# Tuning a minibinder against an ArsR family regulator

The starting design is an 88-residue minibinder set against an ArsR family transcriptional regulator from Ignatzschineria.

Target: MSILQEVTNEDQRFLMLLSLVHMSFEGNDSMIKDALYAYGHRISSSDIKEHLLWLEGMGLVELSKVGPYTKAKLTQKGQDVAEGRERVNGVRRPRAGEL

Starting binder: SNPNAIIEVETETGIKVILDRDGKVTIETDGNMKAVIFAILSALKGSKNPAKQEAYKQLQEILKGDYTQEELEEKIIEALKELHKALQ

The binder's first helix lies across target His22, Met23, Asp34 and Ala38. Its strands and loops meet target Tyr37 and Ala38, while its second helix reaches target His22 and Met31. All structures and outcomes here are computed predictions, not laboratory measurements.

Each mutant is built on the incumbent, the best design so far. Residues belong to the binder unless marked as the target's.

## Mutant 1

Q: Loop residue Asn32 hydrogen-bonds to target Asp34, and Gly46 grazes target Leu99. Are histidine in place of Asn32 and tyrosine in place of Gly46 predicted to benefit binding?

A: No, they are strongly detrimental. No reliable pose emerges, and either substitution could be responsible.

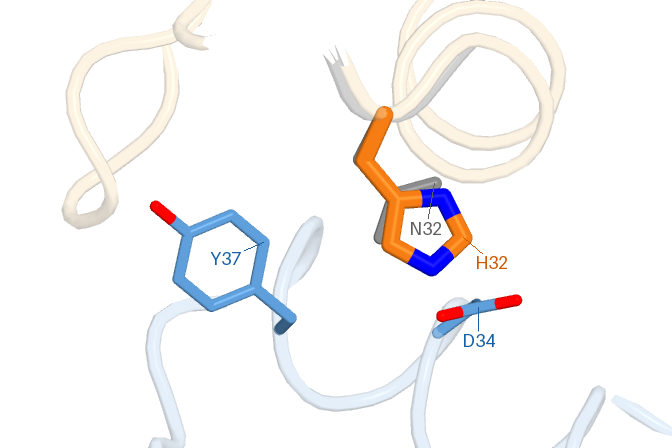
Histidine at 32, overlaid on the earlier pose near target Asp34 and Tyr37, with the old side chain gray, the new orange and target residues blue. Each close-up shows one of several predicted models, with close polar atoms joined by dashes; the text goes by what most predictions agree on, which may be fewer bonds.

## Mutant 2

Q: Leu41, in the first helix, rests against target His22. Is glutamine in place of Leu41 a predicted improvement?

A: No, a step backward. The placement becomes uncertain, suggesting that the histidine ring prefers a nonpolar neighbor here.

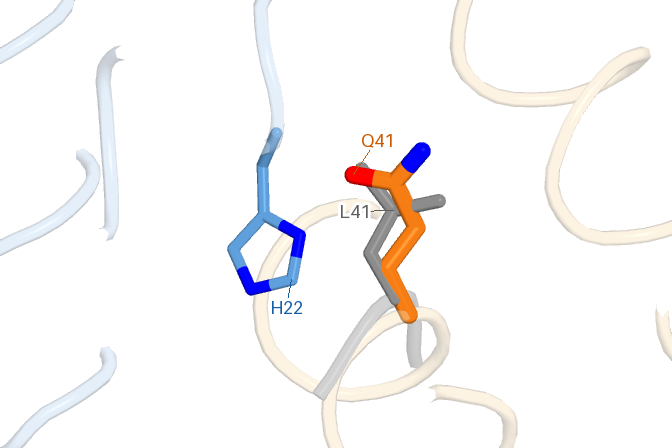
Glutamine at 41, overlaid on the earlier pose near target His22.

## Mutant 3

Q: Loop residue Thr13 hydrogen-bonds to target Tyr37 and touches target Gly40; first-helix Ala35 meets target Ala38. With valine in place of Thr13 and glycine in place of Ala35, how does predicted binding compare?

A: It is worse, with no dependable pose. Valine lacks the hydroxyl and glycine can loosen a helix, so either might contribute.

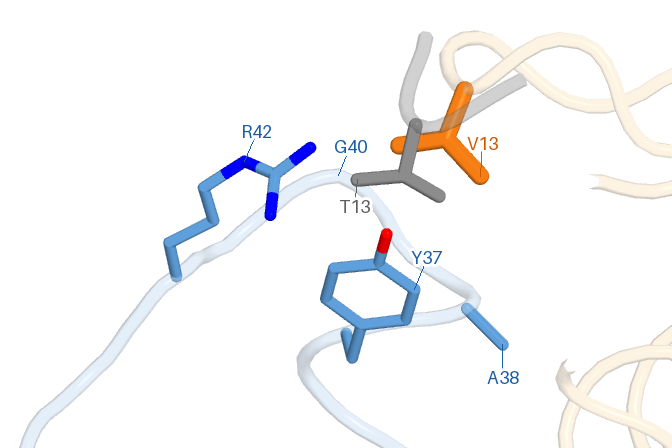
Valine at 13, with target Tyr37, Ala38, Gly40 and Arg42.

## Mutant 4

Q: Loop residue Glu12 only brushes target Gly40. Is aspartate in place of Glu12 expected to help?

A: No, it is inconsequential. Aspartate keeps both the charge and the glancing contact.

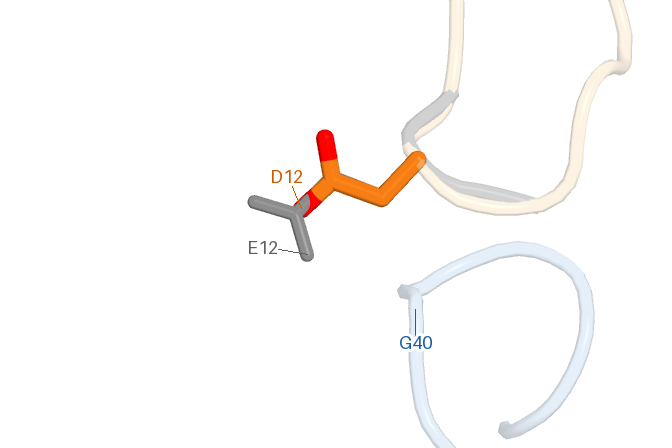
Aspartate at 12, with target Gly40.

## Mutant 5

Q: Ala35 sits against target Ala38. Would glutamine in place of Ala35 be predicted to improve on the incumbent?

A: No, a large step backward, leaving no trustworthy pose. The helices probably approach too closely for a long side chain.

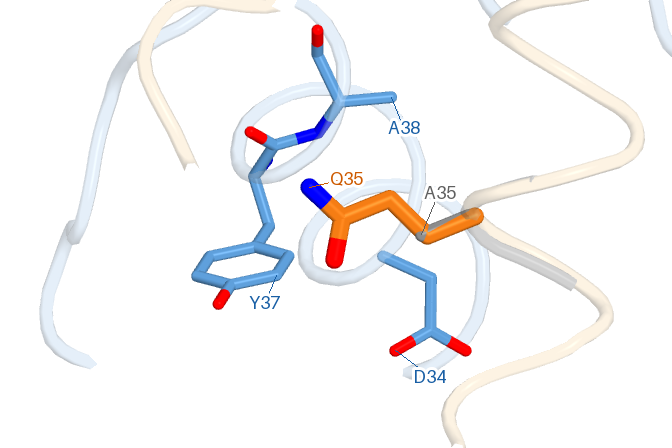
Glutamine at 35, overlaid on the earlier pose near target Asp34, Tyr37 and Ala38.

## Mutant 6

Q: First-helix Ala39 skims target Ala38, and loop residue Lys45 leans on target His22 and Leu99. How does modelled binding compare with serine in place of Ala39 and tyrosine in place of Lys45?

A: It is far better, and both substitutions carry forward. Tyr45 nestles against target Leu18, Val21, His22 and Leu99 and hydrogen-bonds to target Glu83. Ser39 still makes little contact, and Thr11 eases off target Ala38. A ring covering nonpolar surface while its hydroxyl reaches a carboxylate plausibly explains the gain, though tyrosine is not tested alone.

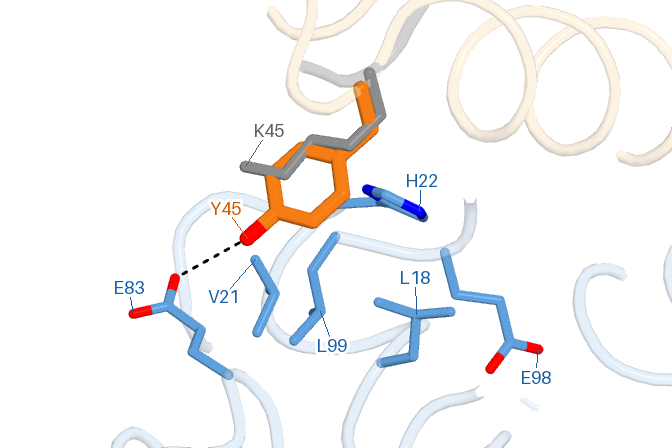
Tyrosine at 45, with target Leu18, Val21, His22, Glu83 and Leu99.

## Mutant 7

Q: Glu12 still just grazes target Gly40. Is serine in place of Glu12 beneficial in the prediction?

A: Yes, and this becomes the incumbent. Ser12 hardly touches the target either, but Ser42 gains a hydrogen bond to target Tyr39. Since aspartate made no difference, shedding the negative charge may help; the local contacts do not explain it.

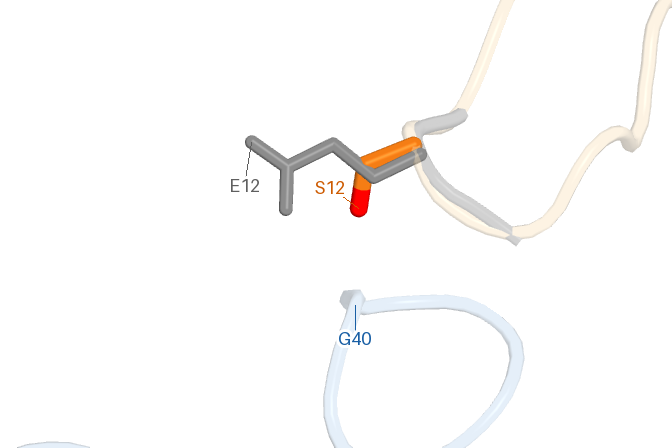
Serine at 12, with target Gly40.

## Mutant 8

Q: Loop residue Asp30 contacts and hydrogen-bonds to target Tyr37, while Tyr45 bonds to target Glu83. Are glutamate in place of Asp30 and phenylalanine in place of Tyr45 a predicted improvement?

A: No, a major setback, with no convincing pose. Phenylalanine cannot make tyrosine's hydrogen bond, and the longer glutamate may also fit poorly.

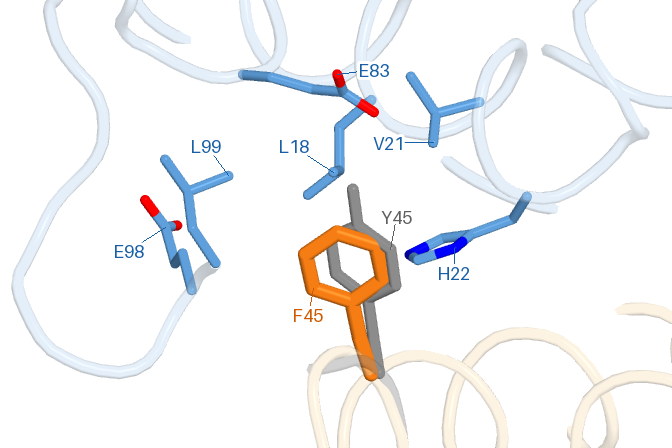
Phenylalanine at 45, overlaid on the earlier pose near target His22, Glu83 and Leu99.

## Mutant 9

Q: First-strand Thr11 now barely reaches target Ala38; Tyr45 covers target Val21, His22 and Leu99. Following arginine in place of Thr11 and methionine in place of Tyr45, how does expected binding compare?

A: It is much worse, and the pose is unresolved. Losing the ring and hydroxyl may matter, as may arginine's bulk.

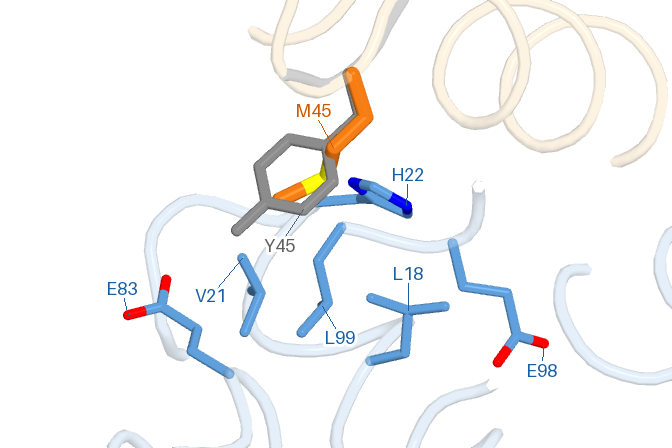
Methionine at 45, overlaid on the earlier pose near target Val21, His22 and Leu99.

## Mutant 10

Q: Tyr45 spans target His22 and Glu83, and second-helix Leu63 touches target Met31. Are asparagine in place of Tyr45 and threonine in place of Leu63 predicted to help?

A: No, they are highly detrimental, giving no reliable placement. Both are smaller and more polar, probably sacrificing nonpolar contact.

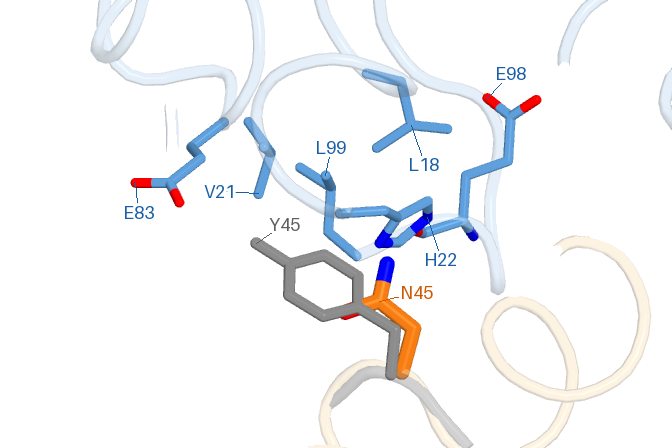
Asparagine at 45, overlaid on the earlier pose near target His22, Glu83 and Leu99.

## Mutant 11

Q: Thr13 hydrogen-bonds to the backbone of target Tyr37 and rests on that residue and target Gly40. Is serine in place of Thr13 a predicted improvement?

A: No, a large step backward. Serine keeps the Tyr37 contacts but loses target Gly40. Threonine's methyl group likely fills space or steadies the loop, so a hydroxyl alone seems insufficient.

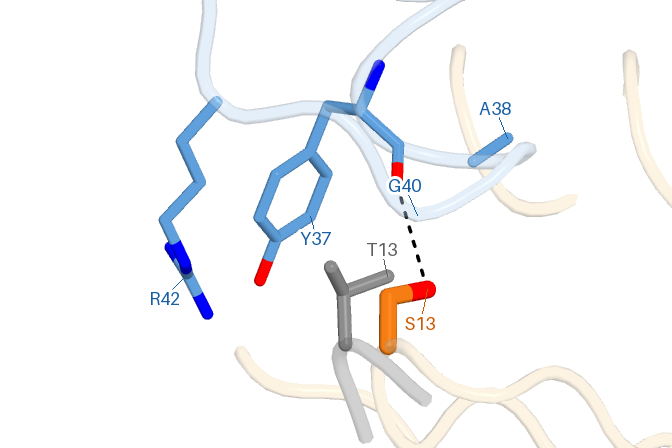
Serine at 13, with target Tyr37 and Gly40.

## Mutant 12

Q: Asn32 bonds to target Asp34, and second-helix Gln60 to the backbone of target His22. With tyrosine in place of Asn32 and leucine in place of Gln60, how does computed binding compare?

A: It is far worse. Tyr32 retains the bond and lies against target Asp34 and Tyr37; Leu60 trades its bond for contact with target Met23. Thr13 shifts its hydrogen bond from target Tyr37 to Ala38, Ala35 meets target Tyr37, and Phe38 leaves target Asp34 and gains target Ser19. The new contacts apparently cannot offset the lost bond or altered seating.

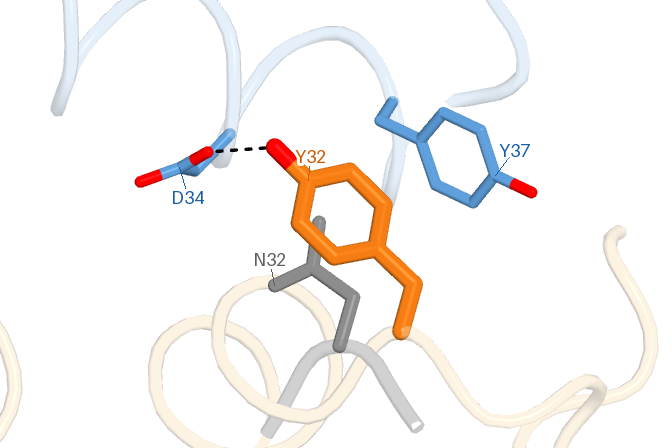
Tyrosine at 32, with target Asp34 and Tyr37.

## Mutant 13

Q: Asn32 bonds to target Asp34, and Leu41 meets target His22. Are methionine in place of Asn32 and asparagine in place of Leu41 expected to be beneficial?

A: No, they are very detrimental. Both barely reach their partners, while Lys34 loses target Asp34 and Leu63 loses target Met31. The interface seems to loosen broadly.

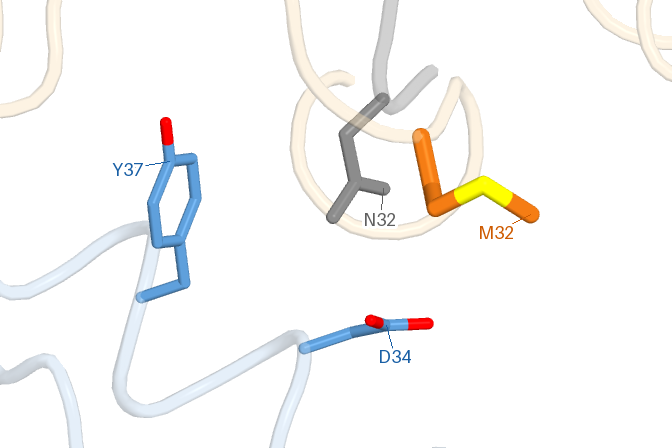
Methionine at 32, with target Asp34 and Tyr37.

## Mutant 14

Q: Leu41 lies against target His22. Would histidine in place of Leu41 be a predicted improvement?

A: No, a severe setback, without a credible pose. As with glutamine, a polar group seems a poor substitute for leucine's hydrocarbon surface.

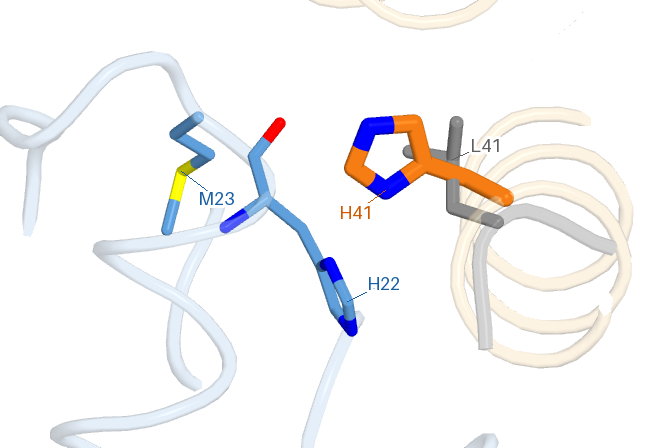
Histidine at 41, overlaid on the earlier pose near target His22 and Met23.

## Mutant 15

Q: First-helix Lys34 touches target Asp34, while third-helix Glu73 has no steady target contact. With arginine in place of each, how does predicted binding compare?

A: It is better, and both substitutions join the incumbent. Arg34 forms a salt bridge with target Asp34 and also reaches target Met31, while Arg73 still makes no lasting contact. The salt bridge is the likelier cause, though an indirect effect of Arg73 remains possible.

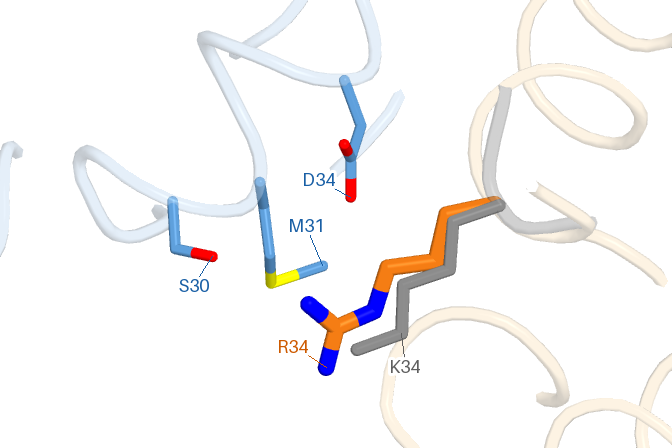
Arginine at 34, with target Ser30, Met31 and Asp34.

## Mutant 16

Q: Gln60 hydrogen-bonds to the backbone of target His22. Is leucine in place of Gln60, by itself, predicted to help?

A: No, it is strongly detrimental, and the pose becomes uncertain. Leucine's side chain cannot hydrogen-bond, probably leaving that backbone group unpartnered. This substitution could also account for mutant 12's loss.

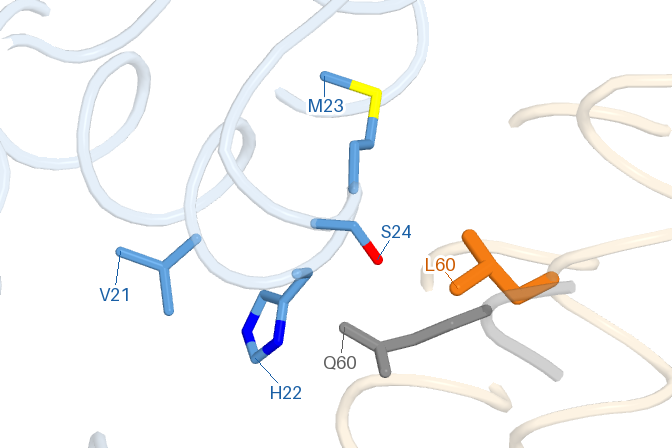
Leucine at 60, overlaid on the earlier pose near target His22 and Met23.

## Mutant 17

Q: Arg34 pairs with target Asp34, and Tyr45 contacts target Val21, His22, Glu83 and Leu99. Are glutamine in place of Arg34 and methionine in place of Tyr45 a predicted improvement?

A: No, a large step backward, with no dependable pose. Neither the salt bridge nor tyrosine's hydrogen bond can form, and their shares of the loss cannot be separated.

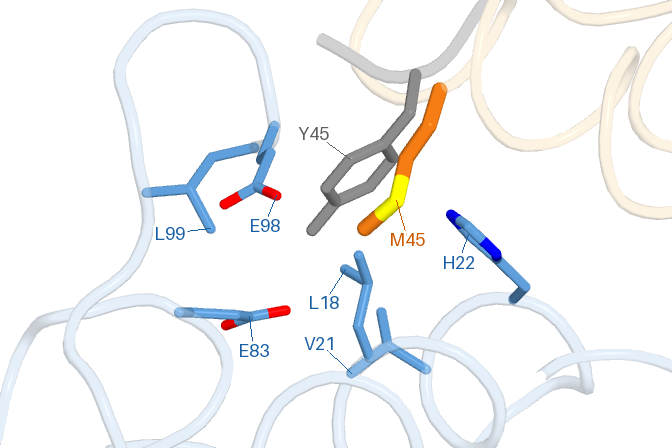
Methionine at 45, with target Val21, His22, Glu83 and Leu99.

## What this target wants

The best design overall is mutant 15, carrying Ser12, Arg34, Ser39, Tyr45 and Arg73. It is predicted to bind far better than the start, with a confidently modelled interface.

Final binder: SNPNAIIEVETSTGIKVILDRDGKVTIETDGNMRAVIFSILSALYGSKNPAKQEAYKQLQEILKGDYTQEELREKIIEALKELHKALQ

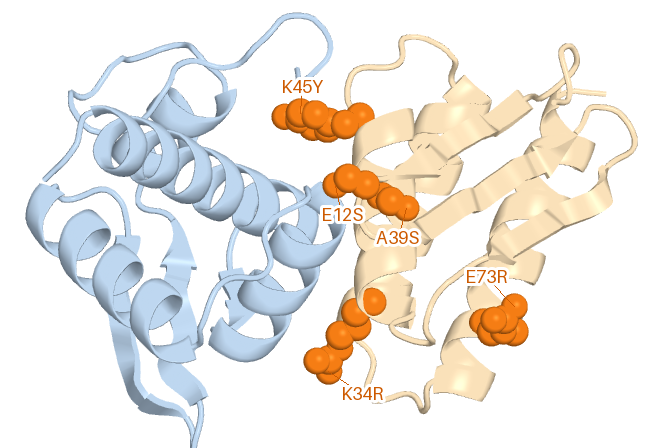
The final complex, with the target pale blue, the binder pale orange and side chains that differ from the start as orange spheres.

Around target His22, the predictions favor nonpolar Leu41 and a hydrogen-bonding Gln60, alongside the untested aromatics Phe38 and Tyr56. They also favor Tyr45, whose hydroxyl reaches target Glu83, although it is always changed together with another residue.

Along the target helix bearing Asp34, Tyr37 and Ala38, they favor threonine at 13, a small alanine at 35 and, on paired evidence, arginine at 34 and the short polar Asp30 and Asn32. At the rim, neutral serine is preferred to glutamate at 12.

The predictions argue against polar residues at 41, bulk at 35, trimming Thr13 to serine and exchanging Gln60's hydrogen bond for a nonpolar contact.